The target is a Roadblock/LAMTOR2 domain-containing protein from Thermoprotei.

Target sequence: MRLEEMLAELVRKSMGELERAVVATQDGVVVAASNPSELDDLVAALGAAVVAGCDEAFKQHFSAGVSEVMVELDDGRRVLLRGLGDKILCLVTRRSPNLGLVYYLLDRYAGQLAEAGGGEGG

Starting nanobody, numbered sequentially along the chain: QVQLQESGGGLVQAGGSLRLSCATSTHISDLNYVAWFRQAPGKEREFVAVLFVGQGFTDYANSVKNRFTISRDNAKNTVYLQMNSLKPEDTAVYYCAAPLKDARITGVWEGVNWGQGTQVTVSS

Predicted starting complex, target first:
Amino acid sequence: MRLEEMLAELVRKSMGELERAVVATQDGVVVAASNPSELDDLVAALGAAVVAGCDEAFKQHFSAGVSEVMVELDDGRRVLLRGLGDKILCLVTRRSPNLGLVYYLLDRYAGQLAEAGGGEGG
Amino acid sequence: QVQLQESGGGLVQAGGSLRLSCATSTHISDLNYVAWFRQAPGKEREFVAVLFVGQGFTDYANSVKNRFTISRDNAKNTVYLQMNSLKPEDTAVYYCAAPLKDARITGVWEGVNWGQGTQVTVSS
């Protein structure tokens, strides 16, 4: 399954909890999106900047990189940013989301996402 | 803190059926989800089935799909696991787990309380 199709399936299976899913390069370029829009470029750029900034800071002081960042917006939406091989998975939720379902779906699709988004062949 | 109590386990012949019950101390509508797990001797606890209460979404481990069905009875504050076409490899202690609707969740299966478990033994 292509990465775009898998991201779209993830959003559909979320039953409205996810508004969009984007995979970006470490420098903020969109690789794939669940529902292509002008917001994808912004989400990718912000996601990469947040992850890179946090990762650099924590590596300097804790000798550990960042694997995941959760941002809570003041309207109750969440932006989940996690590593996907050499790329970044960016999830934008609805307001006050069921994170249980979001995390369940991520766990369910973890292997497929890793193969599609981070594999050397792909 | 929600309390969970499993029941309905027992000994059954291969091909048979059992229905497990997970009684909750609160209304089911106060829970984020109810999940069933199982653990065979010497193995890690593994996911079986989940019901996300607000969304009505259900899902199953591949090994039990089309044989097991999760359902609920709100009036009885009980979630069920109907197990059909049982196989010897389904032998395990079965646990239900649930987090409250407003629990702070930071990962899959986080914030859950566990029941004490009910033994299911499937003979060949």
């Amino acid at each position: 399954m292509r990465l775009e199709e898998m991201l779209a399936e993830l959003v559909r299976k979320s039953m409205g909890e996810l508004e969009r899913a984007v995979v970006a390069t470490q420098d903020g370029v969109v690789v794939a999106a669940s529902n292509p829009s002008e917001l994808d470029d912004l989400v990718a750029a912000l996601g990469a900047a947040v992850v890179a900034g946090c990762d650099e800071a924590f590596k300097q002081h804790f000798s550990a990189g960042v694997s995941e960042v959760m941002v809570e917006l003041d309207d109750g939406r969440r932006v989940l940013l996690r590593g996907l091989g050499d790329k970044i998975l960016c999830l934008v939720t609805r307001r006050s989301p069921n994170l249980g379902l979001v995390y369940y779906l991520l766990d369910r699709y973890a292997g497929q996402l890793a193969e599609a988004g981070g594999g050397e062949g792909g | 803190q929600v309390q969970l109590q499993e029941s309905g386990g027992g000994l059954v012949q291969a091909g048979g059926s059992l229905r497990l019950s997970c009684a909750t101390s609160t209304h089911i509508s106060d829970l984020n989800y109810v999940a069933w797990f199982r653990q065979a001797p010497g193995k890690e606890r593994e996911f079986v089935a989940v019901l996300f209460v607000g969304q009505g979404f259900t899902d199953y481990a591949n090994s039990v799909k089309n044989r097991f069905t999760i359902s609920r009875d709100n009036a009885k504050n009980t979630v069920y696991l109907q197990m059909n076409s049982l196989k010897p490899e389904d032998t395990a202690v079965y646990y239900c787990a649930a987090p409250l609707k407003d629990a702070r969740i930071t990962g899959v299966w986080e914030g859950v309380n566990w029941g004490q478990g009910t033994q299911v033994t499937v003979s060949s």

Every structure here is predicted, and every verdict on binding is computed from those structures rather than measured.

Q: If G54E/T106I/E110Y goes into the nanobody, is the predicted complex more or less stable?

A: About equally stable. In the binder's CDR2, E54 only grazes the target's R94. In CDR3, I106 brushes target Y103 much as threonine does, and position 110 makes no lasting contact with either side chain. The interface gains little, and the starting design remains the current lead.

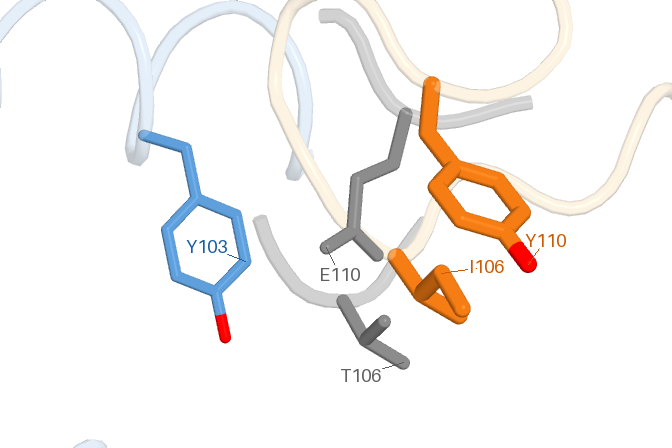
T106I and E110Y with target Y103, showing old side chains in gray, new ones in orange and target residues in blue. Here and below, any dashes link polar atoms that lie close in one sampled model; the discussion ignores those that don't recur across predictions.

Q: Does Q55E/G107R/G111N leave predicted binding intact?

A: Yes, and it improves it. In CDR2, E55 keeps glutamine's contacts with target M15 and L101 and its hydrogen bond to N98, but trades a hydrogen bond to E17 for a like-charge encounter. In CDR3, R107 only skims target Y103, and N111 stays clear. These contacts don't explain the gain, and no single mutation can claim it. This variant becomes the current lead.

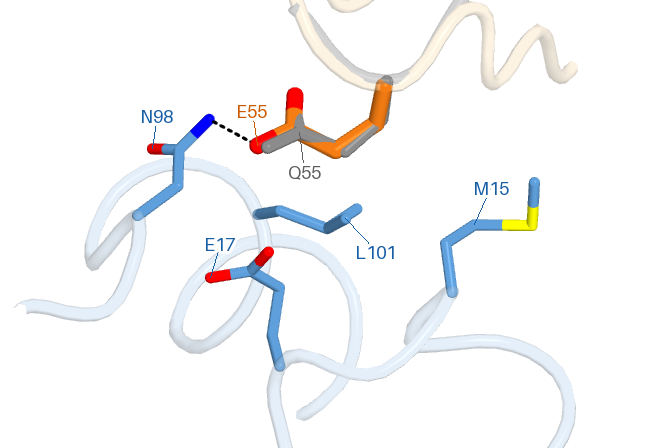
Q55E with target M15, E17, N98 and L101.

Q: Plainly, is P99L expected to help or harm binding?

A: Harm, and badly: the variant has no reliable predicted pose. The binder's P99, near the start of CDR3, makes no steady contact with the target, so the effect is probably indirect. Proline restricts the backbone and may hold the loop in a useful shape.

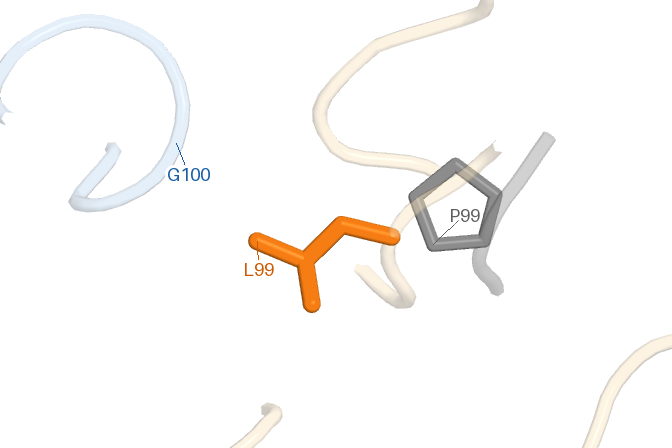
P99L with target G100.

Q: Could V50P give the binder a tighter modelled hold?

A: No, a far looser one, with no convincing placement on the target. V50, at the start of CDR2, rests against target Y104. Proline lacks a backbone NH and fits poorly in most strands, so it may distort this surface as well as remove valine's contact.

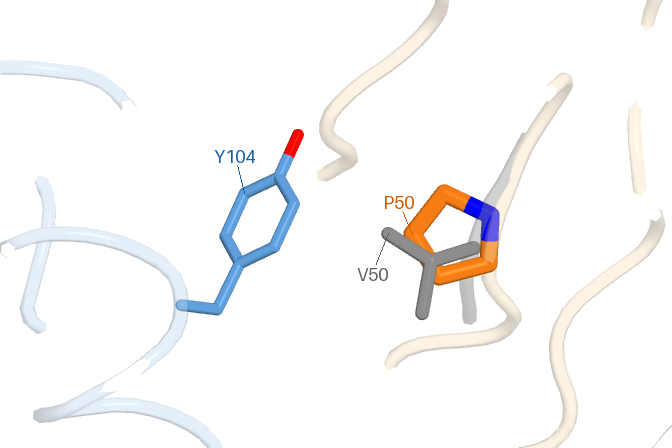
V50P with target Y104, the variant overlaid on the earlier design's pose.

Q: With N32F, is the computed complex more or less stable?

A: Much less stable, and how it docks becomes uncertain. N32 in CDR1 hydrogen-bonds to the target's N98. A phenylalanine side chain cannot make that bond, and its ring may be too bulky for the spot.

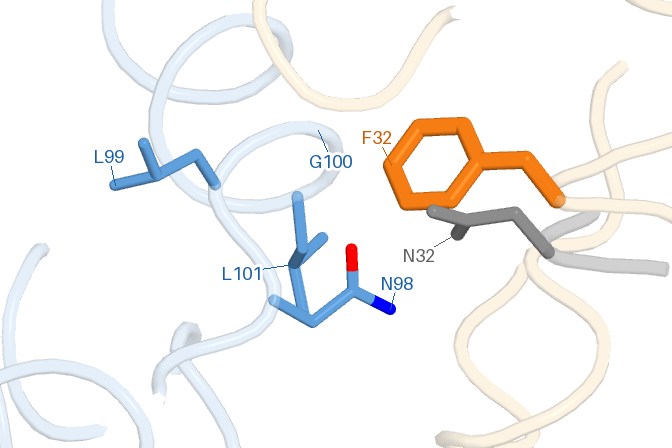
N32F with target N98, L99, G100 and L101.

Q: Does predicted binding survive V108G?

A: Yes, and it improves. The binder's V108 in CDR3 lies against target Y104 and D107, and glycine gives up those contacts. But the neighboring R107 now settles onto target Y103 and forms a salt bridge with E68, despite approaching the positive R82. A small, flexible glycine probably lets the loop put that arginine to work. This variant is the new current lead.

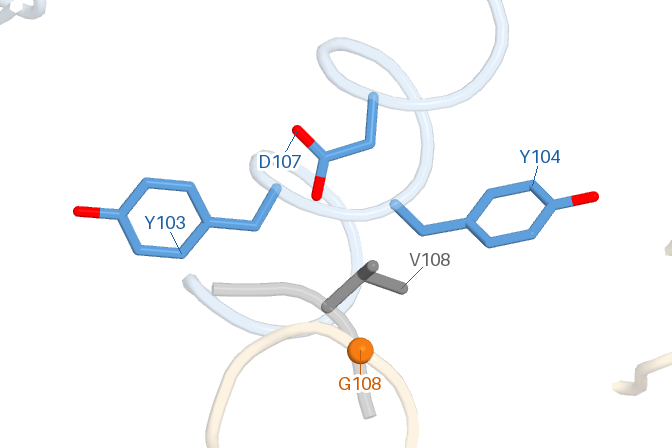
V108G with target Y103, Y104 and D107.

Q: Does N32D help or harm binding in the prediction?

A: Neither, really. Aspartate is close to asparagine in size and keeps CDR1's hydrogen bond to target N98, which suggests that a small polar group suits this position. The binder's D59 also picks up a salt bridge with target K13, without a clear overall benefit. The current lead keeps N32.

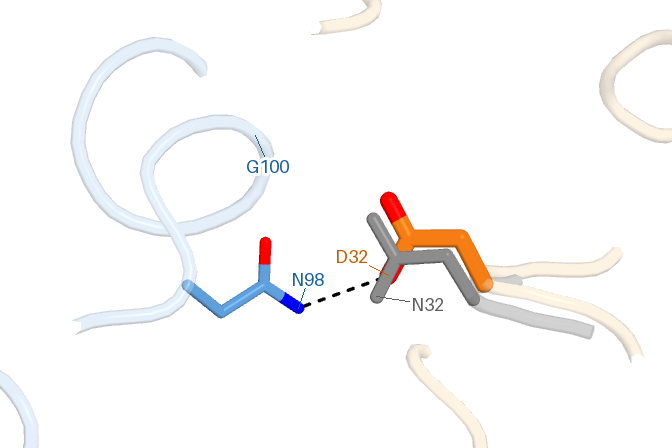
N32D with target N98 and G100.

Q: Could N32H/F52L/F57Y/R107Y tighten the predicted hold?

A: No, it loosens it greatly, leaving no trustworthy pose. In the current lead, N32 bonds to target N98, and CDR2's F52 and F57 together cover a largely hydrophobic patch including target M15, G100, L101, Y104 and L105. R107 pairs with target E68 and D107, which a neutral tyrosine cannot do by charge. Any of these changes could be responsible.

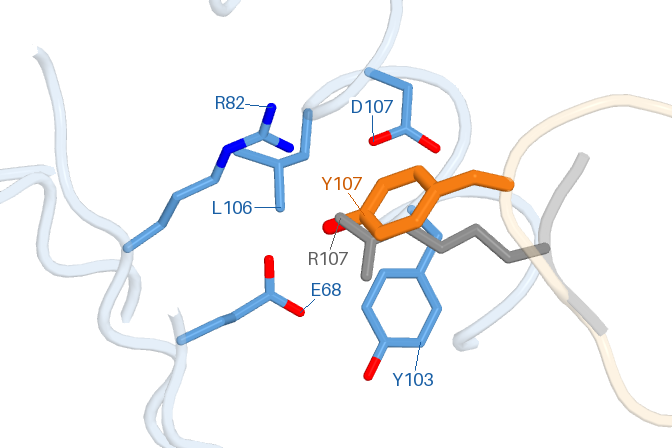
R107Y with target E68, R82, Y103, L106 and D107, the variant overlaid on the earlier design's pose.

Q: If F52M goes in on its own, is the modelled complex more or less stable?

A: Far less stable, with no dependable binding arrangement. The binder's F52 lies across target G100, L101 and Y104. Methionine is hydrophobic too, so being greasy seems insufficient. A flat, rigid ring probably fits better over the helix surface that G100 leaves exposed.

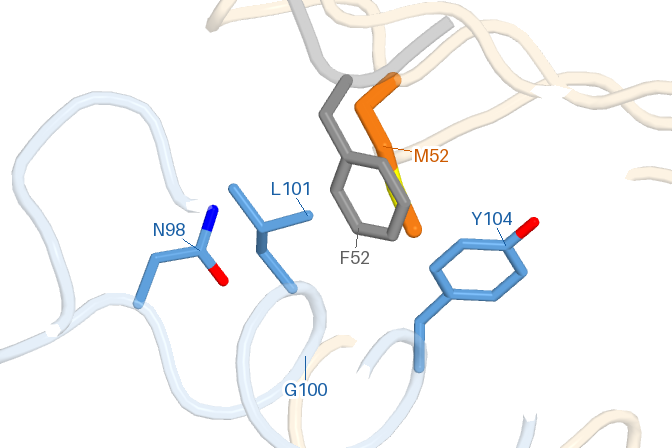
F52M with target N98, G100, L101 and Y104.

Q: Does G54E/E55N/R107G/G108V leave computed binding intact?

A: No, it impairs it severely. The shorter N55 loses the hydrogen bond to target N98 and only skims its surroundings, while E54 just grazes target R94. Restoring V108 brings back contact with the target helix, but G107 cannot replace arginine's salt bridges to E68 and D107. The binder's F57 also loses touch with target K13. Both CDR2 and CDR3 give up contacts, so the blame can't be assigned to one mutation.

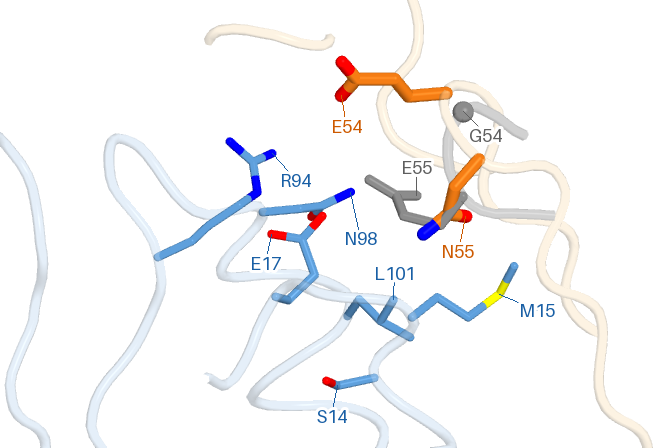
E55N and G54E with target S14, M15, E17, R94, N98 and L101.

Q: Is S29L/L100R/I105N/T106P predicted to help or harm?

A: It helps. Binder positions 29, in CDR1, and 100, in CDR3, have no steady target contact before or after, and N105 loses isoleucine's faint touch on target G100. The visible gain is P106, which nestles against target L99 and Y103 where threonine made no lasting contact. That is a plausible cause, though this variant alone cannot establish it. All four mutations carry forward into the current lead.

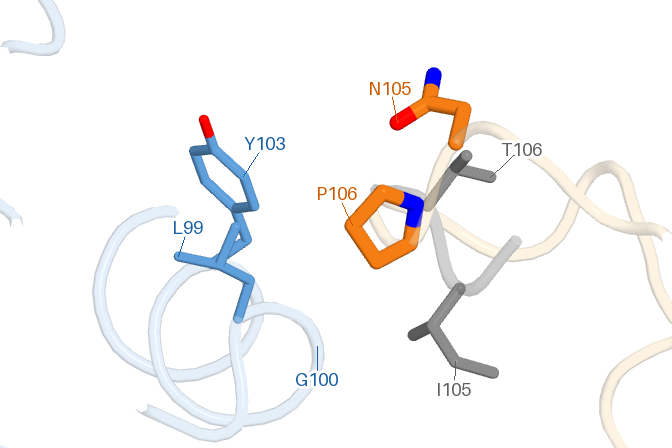
T106P and I105N with target L99, G100 and Y103.

Q: Could the reversal P106T give a tighter predicted hold?

A: No, a looser hold. Threonine loses the packing against target L99 and Y103 and only brushes G100. This isolates a contribution from the binder's proline, whose nonpolar ring likely suits those side chains while steadying CDR3. P106 stays.

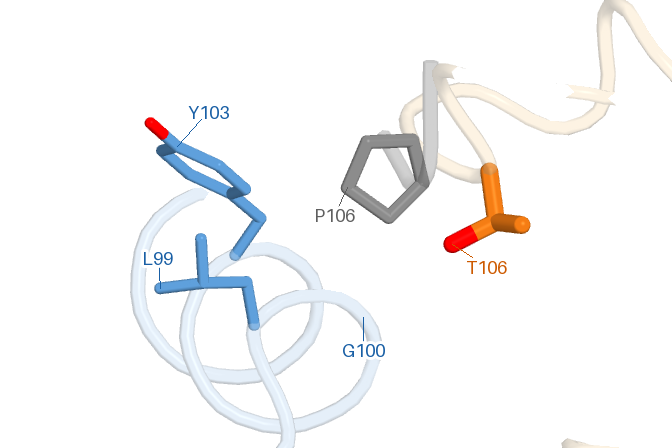
P106T with target L99, G100 and Y103.

Q: With E55Q/A103V/E110K/N111G, is the predicted complex more or less stable?

A: Less stable. Q55 keeps glutamate's packing and its hydrogen bond to target N98, and even removes the like charge beside E17. Binder positions 103, 110 and 111 stay off the target, yet P106 loses its seat on target L99 and Y103. The mutations may shift CDR3 indirectly, though which one matters is unresolved.

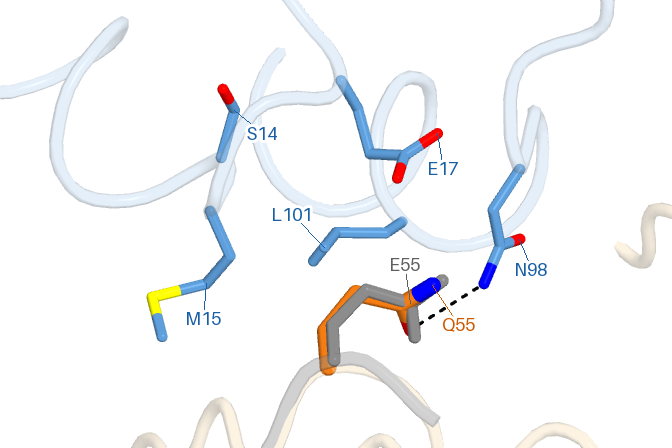
E55Q with target S14, M15, E17, N98 and L101.

Q: Does F52L/D59Y/P106Y/R107M leave modelled binding intact?

A: No, it impairs it heavily, and no credible pose emerges. In the current lead, CDR2's D59 hydrogen-bonds to target Y104 and Y109 and forms a salt bridge with R108, a pairing that needs its negative charge. The variant also removes F52's ring, P106's fit on target L99 and Y103, and R107's positive charge. Each loss could contribute.

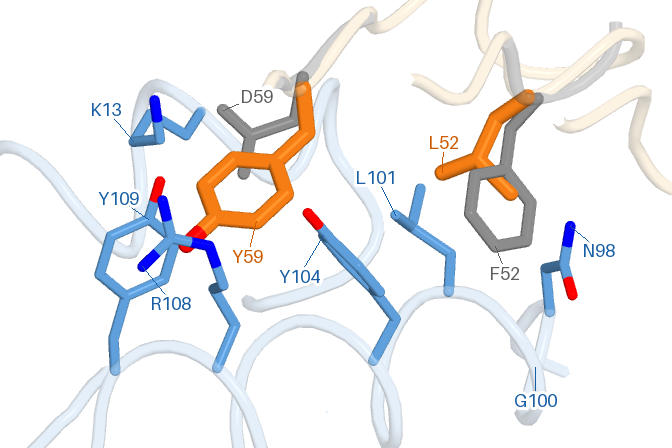
D59Y and F52L with target K13, N98, G100, L101, Y104, R108 and Y109, the variant overlaid on the earlier design's pose.

Q: Plainly, does V50F/E55K/G56I/R107K help or harm predicted binding?

A: It harms it greatly, and the binder's placement is unreliable. F50 may crowd target Y104, and I56 adds bulk to CDR2 where glycine just brushes target M15. K55 could in principle pair with target E17, but may forfeit the bond to N98. K107 keeps the charge facing target E68 and D107 without arginine's broad hydrogen-bonding tip. These effects can't be separated here.

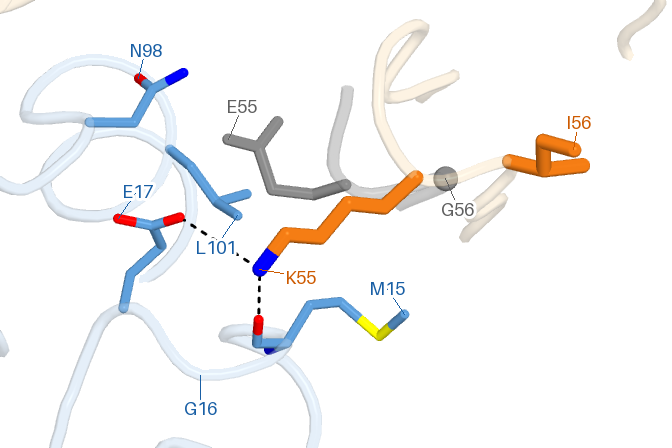
E55K and G56I with target M15, G16, E17, N98 and L101.

The best design overall carries S29L/Q55E/L100R/I105N/T106P/G107R/V108G/G111N. It is predicted to bind far better than the starting nanobody, with a confidently modelled interface.

Final sequence: QVQLQESGGGLVQAGGSLRLSCATSTHILDLNYVAWFRQAPGKEREFVAVLFVGEGFTDYANSVKNRFTISRDNAKNTVYLQMNSLKPEDTAVYYCAAPRKDARNPRGWENVNWGQGTQVTVSS

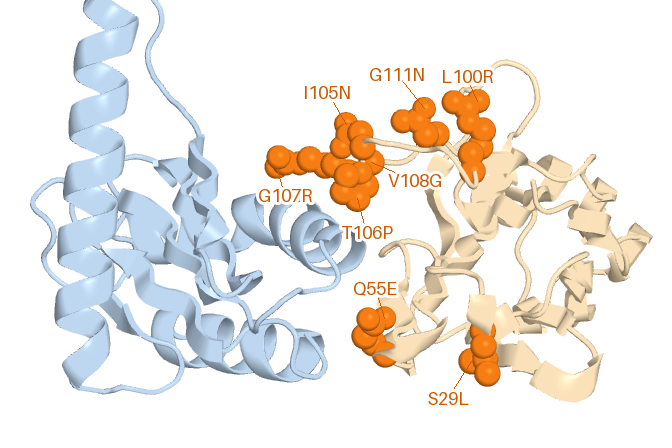
The whole final complex, with the target in pale blue, the binder in pale orange and side chains that differ from the start as orange spheres.

For this target, the predictions favor a binder that wraps the helix running from L99 to Y109. Target Y104 is the hub, surrounded by the binder's F47, V50, F52, F57, D59 and W109. The favored choices there are a compact valine at 50 and phenylalanine at 52, with F57 extending the hydrophobic cover to target M15 and L105.

Around that core, the predictions favor a small hydrogen-bonding residue, asparagine or aspartate, at binder position 32 to meet target N98. At 55, glutamate and glutamine both reach that same residue. The binder's acidic D59 complements target R108, which also hydrogen-bonds to the framework's N62 and the backbone of Y60. In CDR3, the favored arrangement is proline at 106 against target L99 and Y103, arginine at 107 facing target E68 and D107, and glycine at 108, apparently to let that arginine reach.

The changes to avoid in the binder, on these predictions, are a bulky ring at 32, proline at 50, methionine in place of F52, and swapping P99 for leucine or P106 for threonine. The preferences at 55, 57, 59 and 107 are less certain, since those positions change only alongside others. CDR3 residues that never touch the target also deserve care, because they may position the ones that do.